# Nanobody design review: a Man1/Src1-like protein from Mucor

## The starting design and how it sits

The target is a Man1/Src1-like C-terminal domain-containing protein from Mucor, possibly just one domain of it, and the binder is a 124-residue nanobody. Every structure and binding outcome here comes from prediction, not measurement.

Target sequence: MNYRYTLKINALMHDIIVELQTKRERHVKYPHVYPSAAVSATHIRSTIVNPTQLSTFEDWQCVLERLDAHPLLRKSMKEEKGDFIEYWEILI

Starting nanobody: QVKLEESGGGLVQAGGSLRLSCAASERLERFYRVAWFRQAPGAEREFVAVIERHRGSTYYADSVKGRFTISRDNAKVTVYLQMNNLKREDTAVYFCAVARLPSTVIRPSLFDYWGQGTQVTVSS

Co-folded model of the target and the binder:
Amino acid sequence: MNYRYTLKINALMHDIIVELQTKRERHVKYPHVYPSAAVSATHIRSTIVNPTQLSTFEDWQCVLERLDAHPLLRKSMKEEKGDFIEYWEILI
Amino acid sequence: QVKLEESGGGLVQAGGSLRLSCAASERLERFYRVAWFRQAPGAEREFVAVIERHRGSTYYADSVKGRFTISRDNAKVTVYLQMNNLKREDTAVYFCAVARLPSTVIRPSLFDYWGQGTQVTVSS
């Protein structure tokens, strides 16, 4: 992984973290309106990752490895119509 | 190319326990996910439990949560499903499956290799 690619992935991770922080803040502030701080992996990929032109399968694998390794992130699964969908949230 | 062999199925009374095993022909570390699915007669395959490569995280279908435990032994190249407090609705053919690559959902079509299945029958 070269230096310029690493910078792009780090910037993408920052954008993902900001989104998760935003969702946690609104959940804490208005829990009756926003009962969950979690964001689906499908939403993250489609709205944050894909528009950056870092949208290959290999780019997504790199993002997932960073998410899995991050000490403040928590993955969960939600069953929807027979599928199990990945969700992510930040703890603080 | 990858071979998976399930064992440990059988007939058990409701409230009983069974332990399923899935022996793999390749090291488990080569797969992002190793999962159990099940299929009752006339139904689609449904997800039961998964263990993931990273951190060994486990996830369960709501219908089995608290009763079933997935685990692995990398040295024996085997994944287990401990099934406790079995119910009639747990009657199904149970399949072991592996996926090499991550995805955003768990769905049968995203698993690359499958075992032949082992029958579990829960009686009155």

Residues are numbered sequentially along each chain, not by an antibody scheme.

The nanobody covers both strands and helices. In CDR3, T104 and I106 form backbone hydrogen bonds with target strand residues E86 and F84, V105 rests on target I85, and R107 pairs with target D83. L101 and P102 lie against target F57, Q61 and L64. From CDR1 and CDR2, R33 and E52 form salt bridges with target E86 and K75, respectively, while H54 and R55 reach the target backbone around D68. Framework F47 sits against target F84.

Each candidate is built from the incumbent, the best design so far, and compared with it.

## CDR3 along the target strand

Candidate 1 combines S103T and R107Y. S103 only grazes target E86, and R107 makes the salt bridge to target D83. Predicted binding is greatly improved, and this becomes the incumbent. T103 still grazes E86, while Y107 lies against D83. Elsewhere, binder Y32 gains a hydrogen bond to target E86 and binder R53 a salt bridge to target E65, though P102 stops packing against target Q61. The branched threonine may steady the loop, but the two edits cannot be separated.

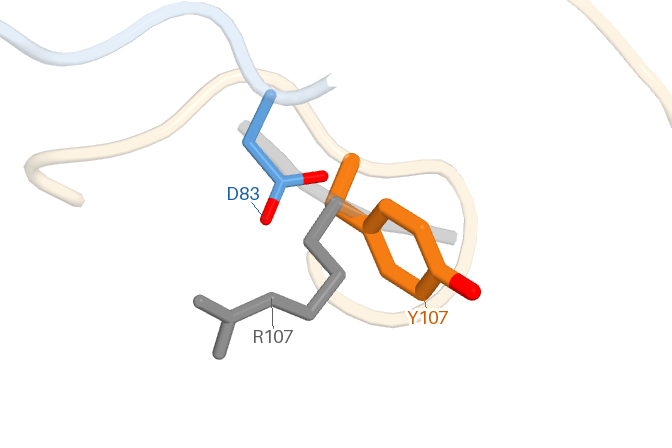
R107Y beside target D83, with the old side chain gray, the new one orange and target residues blue. These views use one predicted model apiece and draw its polar contacts as dashes; the description keeps to bonds found in a majority of the models.

## CDR2 and the middle of CDR3

Candidate 2 makes R55F and Y59L in CDR2. R55 now lies against target R74 despite their like charges, and Y59 covers target S76 and M77 while hydrogen-bonding to the K75 backbone. The pair scores far below the incumbent. F55 moves to target H70 and P71, and L59 keeps only M77. Leucine has no hydroxyl to anchor it to the strand, which may account for part of the loss.

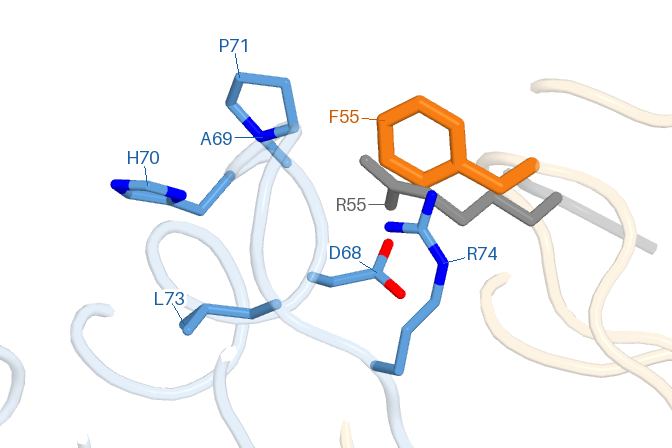
R55F with target D68, A69, H70, P71, L73 and R74.

Candidate 3 pairs T104K with I106L. T104 nestles among target A41, W60, L64 and E86, I106 touches target M77 and F84, and both hydrogen-bond to the target backbone. It is predicted to bind far more weakly, with no reliable placement on the target. A long, charged lysine probably fits the largely nonpolar site poorly, and both edits remove the beta-branching that favors an extended backbone.

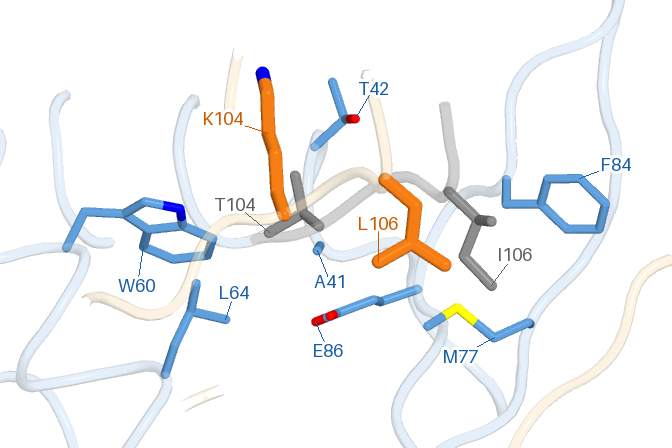
T104K and I106L among target A41, W60, L64, M77, F84 and E86.

Candidate 4 puts lysine at two sites, R53K and I106K. R53 forms salt bridges with target E65 and D68, and I106 sits against target M77 and F84. Predicted binding is sharply reduced, and the complex becomes uncertain. Lysine may bridge the acids less well than arginine, and at 106 it brings charge to a hydrophobic patch.

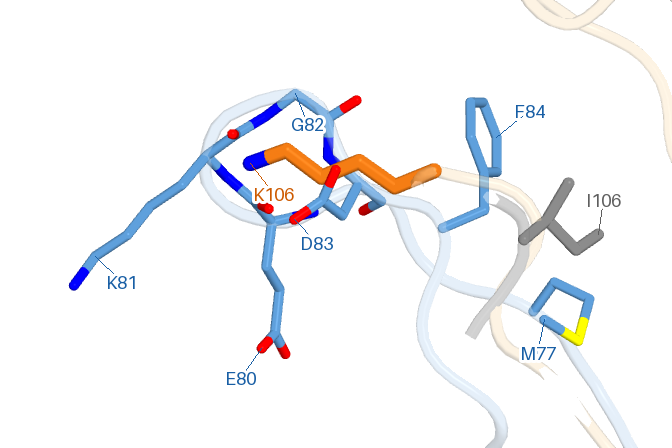
I106K, laid onto the earlier design's pose, near target M77, D83 and F84.

Candidate 5 applies R55E and I106W, replacing the residues that touch target R74 and the target M77/F84 patch. The combination is predicted to be severely damaging, and no dependable arrangement emerges. Glutamate might be expected to complement R74, but any such benefit is hidden. Tryptophan may simply be too large for position 106.

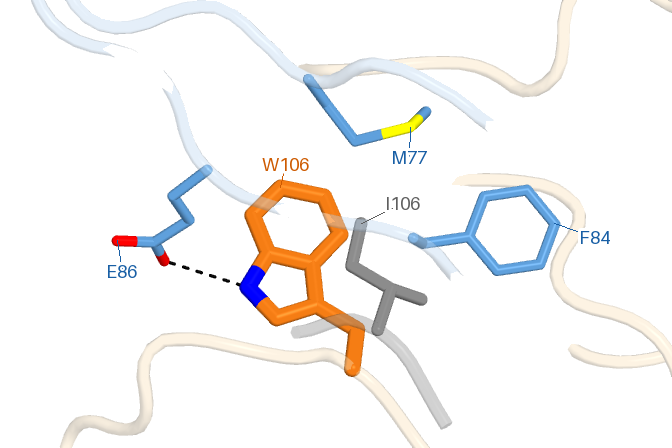
I106W beside target M77, F84 and E86.

Candidate 6 carries V105A alone, trimming the side chain that rests on target I85. It scores far below the incumbent and has no well-defined binding mode. Valine probably both covers I85 and keeps the backbone extended between its hydrogen-bonded neighbors, and alanine does neither as well.

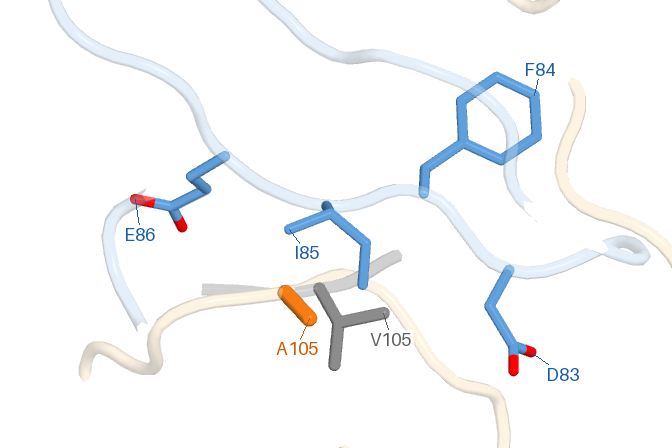
V105A along target D83, F84, I85 and E86.

Candidate 7 is the single edit R55K, at the residue lying against target R74. Predicted binding is greatly reduced, with no trustworthy placement. Because the charge is preserved, the flat guanidinium group may be what matters, perhaps by stacking on the target arginine. That would fit the other replacements at 55, though the contacts do not establish it.

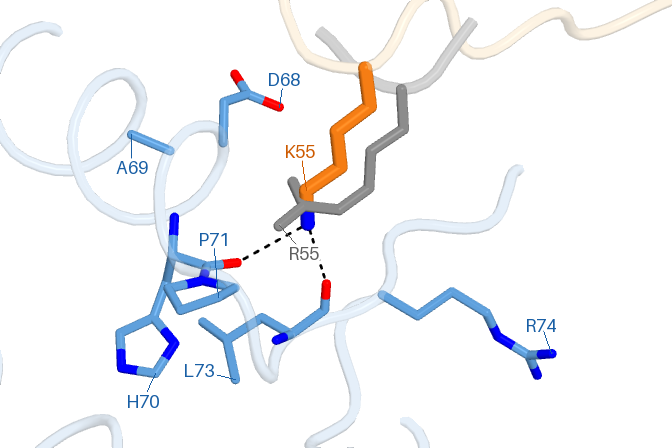
R55K near target D68, H70, P71 and R74.

Candidate 8 joins S57T to V105A. Binder S57 has no persistent target contact, whereas V105 touches target I85. This nanobody is predicted to bind much more weakly, and its position is unresolved. V105A does as much on its own, so all that can be said of S57T is that it offers no rescue.

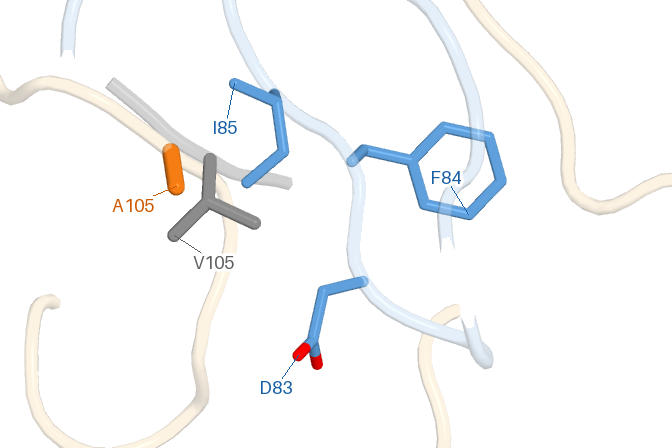
V105A with target D83, F84 and I85.

## CDR3 against the helical face

Candidate 9 makes P102W and Y107K. P102 lies on target L64 and E65, and Y107 on target D83. Predicted binding is essentially unchanged, so the incumbent stays. W102 spreads to target D68, E86 and W88, with hydrogen bonds to Q61 and E86, and K107 remains against D83. Meanwhile binder Y32 loses its hold on target D68 and E86. The tryptophan appears to take over contacts from Y32, which could explain the lack of a net gain.

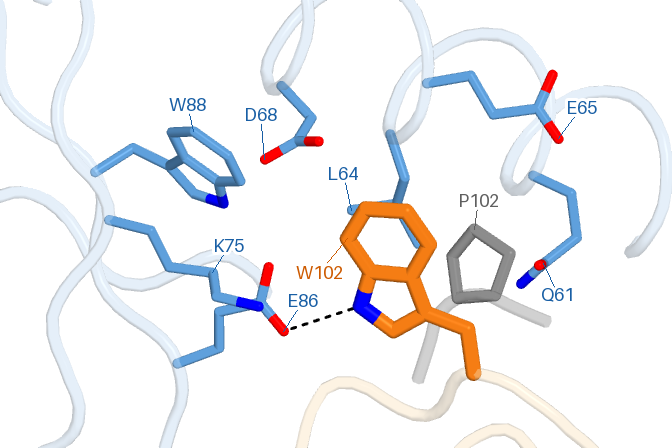
P102W among target Q61, L64, E65, D68, E86 and W88.

Candidate 10 introduces L101R, where the leucine touches target Q61. The edit is predicted to be advantageous and joins S103T and R107Y in the incumbent. R101 forms a salt bridge with target E58, and binder R33 gains contact with target M77. The likely reason is that a long, positive side chain can reach an acid on the helix that leucine cannot pair with.

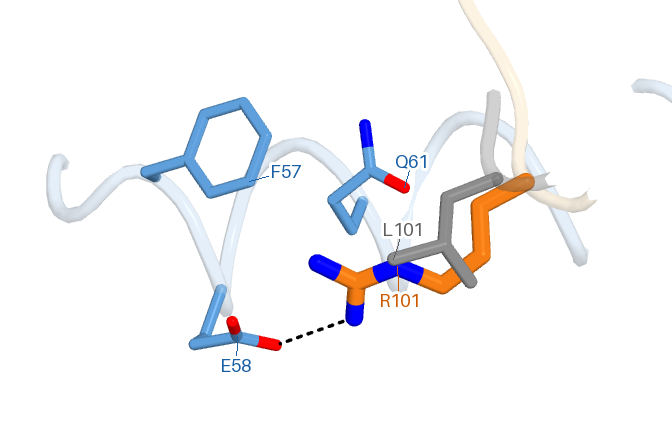
L101R beside target F57, E58 and Q61.

## CDR1 and the polar center

Candidate 11 combines R33Y and Y107F. R33 pairs with target E86 and touches M77, close to K75, while Y107 now also hydrogen-bonds to target D83. The result scores far below the incumbent, without a settled complex. Each edit removes the group that bonds to a target acid, so either could be responsible.

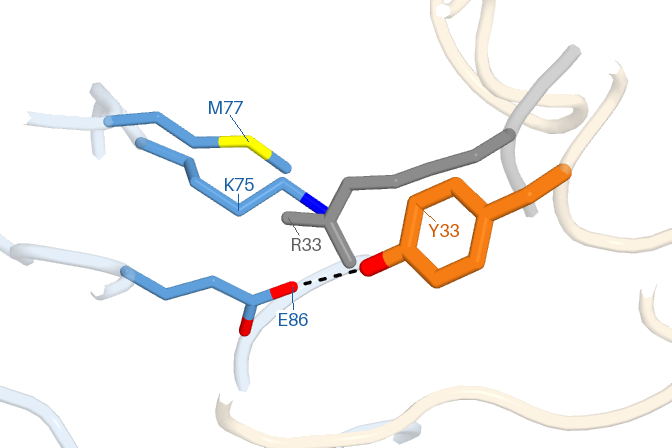
R33Y near target K75, M77 and E86.

Candidate 12 makes Y32K and Y59R. Y32 lies against target D68 and K75 and hydrogen-bonds to K75 and E86, and Y59 binds the target K75 backbone while covering S76 and M77. Predicted binding is heavily reduced, and the docking is uncertain. Losing the tyrosines' packing and hydrogen bonds is a plausible cause, perhaps aggravated by extra positive charge near K75.

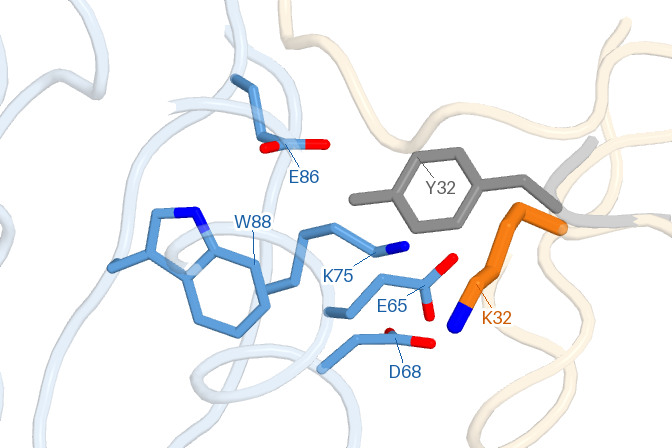
Y32K, laid onto the earlier design's pose, among target E65, D68, K75, E86 and W88.

## The flanks of CDR3

Candidate 13 pairs R101W with Y107R, changing the partners of target E58 and D83. It is predicted to bind far more weakly. W101 lies on target F57 and Q61 without the E58 salt bridge, while R107 forms one with D83. Binder Y32 also loses its hydrogen bond to target E86. Aromatic packing at 101 seems a poor substitute for the charge pair, although the edit is not isolated.

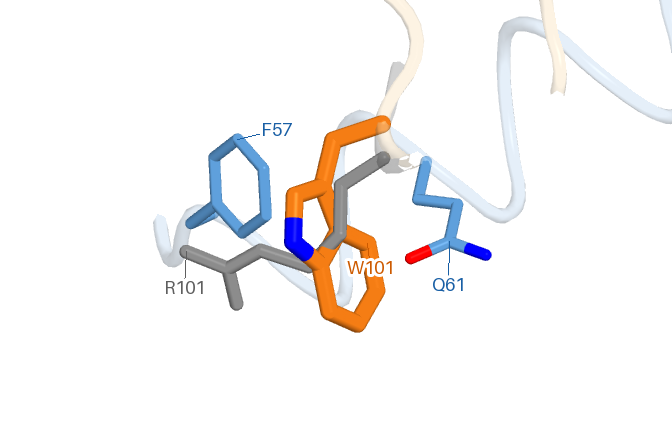
R101W near target F57 and Q61, with the old binder laid onto the new pose.

Candidate 14 combines R101W with Y107H, at the same contacts to target E58 and D83. These edits are predicted to be strongly damaging and leave no credible placement. Two different partners at 107 giving a large loss casts suspicion on the shared R101W.

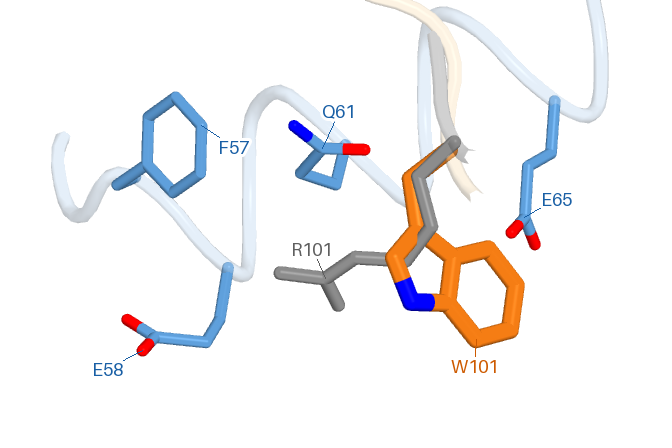
R101W with target F57, E58, Q61 and E65.

Candidate 15 tests R100L, at a residue with no lasting target contact. The edit is predicted to be tolerated, with no real gain, and is not carried forward. L100 also stays clear of the target, which probably explains why this arginine is replaceable.

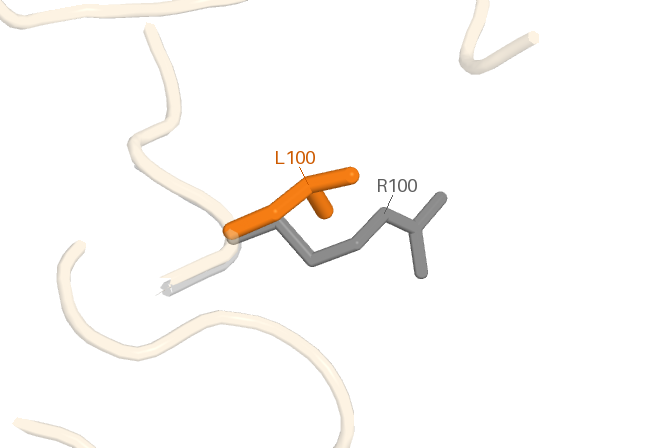
R100L, with no target residue close enough to be drawn.

## Across the three loops

Candidate 16 makes Y32W and Y59E. Y32 hydrogen-bonds to target K75 and E86, and Y59 lies along target K75 to M77. It scores far below the incumbent, and its placement is unreliable. Tryptophan is bulkier and lacks the hydroxyl, while glutamate gives up the ring over M77. Aromatic character at 32 and a charge complementary to K75 apparently do not suffice together.

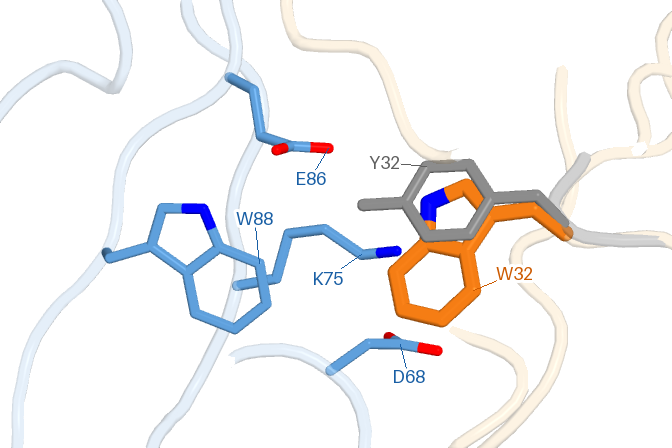
Y32W, laid onto the earlier design's pose, near target D68, K75, E86 and W88.

Candidate 17 combines L28T in CDR1 with Y107R. L28 makes no steady contact, and Y107 touches and hydrogen-bonds to target D83. This design is predicted to bind more tightly and becomes the incumbent. T28 remains off the target, R107 both packs and pairs with D83, and binder V105 gains contact with D83 too. The salt bridge may help, but an indirect effect of T28 cannot be excluded. The result suggests that candidate 1 owed its gain to S103T and candidate 13 its loss to R101W, though the backgrounds differ.

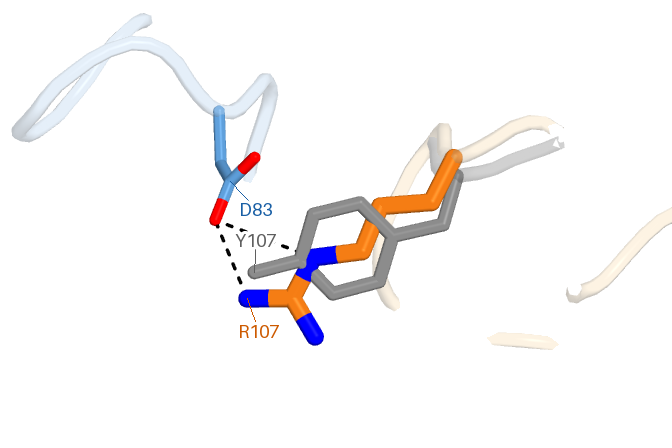
Y107R beside target D83.

Candidate 18 makes R101L and P102V. R101 pairs with target E58 and hydrogen-bonds to Q61, while P102 lies on target L64 and E65 and bonds to Q61 through its backbone. Predicted binding is greatly reduced. L101 shifts to target F57, V102 touches Q61 and L64, and binder R53 loses its salt bridge to target D68. Giving up the E58 pairing probably contributes, and losing proline's rigidity may add to the cost.

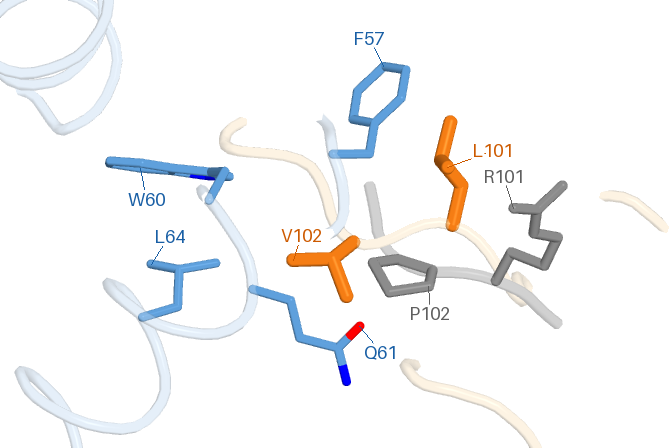
P102V and R101L near target F57, W60, Q61 and L64, with the old binder laid onto the new pose.

## What this target wants

Candidate 17 is the best design overall, with a confidently modelled interface and predicted binding far above the start. Its net edits are L28T, L101R and S103T, since position 107 has returned to arginine.

Final nanobody: QVKLEESGGGLVQAGGSLRLSCAASERTERFYRVAWFRQAPGAEREFVAVIERHRGSTYYADSVKGRFTISRDNAKVTVYLQMNNLKREDTAVYFCAVARRPTTVIRPSLFDYWGQGTQVTVSS

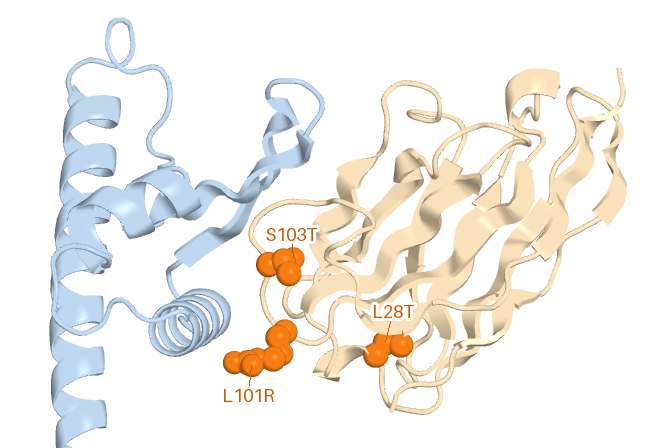
The final complex, with the target pale blue, the binder pale orange and side chains that differ from the start shown as orange spheres.

The predictions favor a compact, beta-branched CDR3 stretch, T103 through I106, running beside target F84 to E86. The evidence is most direct for V105 against target I85. Positions 104 and 106 change only in paired edits, but all of those greatly reduce predicted binding.

Around that stretch, they favor arginines facing the target's acids: binder R101 with E58, R53 with E65 and D68, R33 with E86, and R107 with D83. Only the benefit of R101 is isolated, and position 107 also accommodates tyrosine and, alongside P102W, lysine. Near target K75, the favored designs retain binder Y32 and Y59, each offering a ring and a hydroxyl. They also keep R55 against target R74, where even lysine is predicted to be damaging.

The predictions argue against shrinking V105, putting charge or bulk at 104 or 106, trading R101 for a hydrophobic residue, and treating like-charged residues as interchangeable. Position 100 has room to vary, and a larger contact surface at 102 brings no evident predicted gain.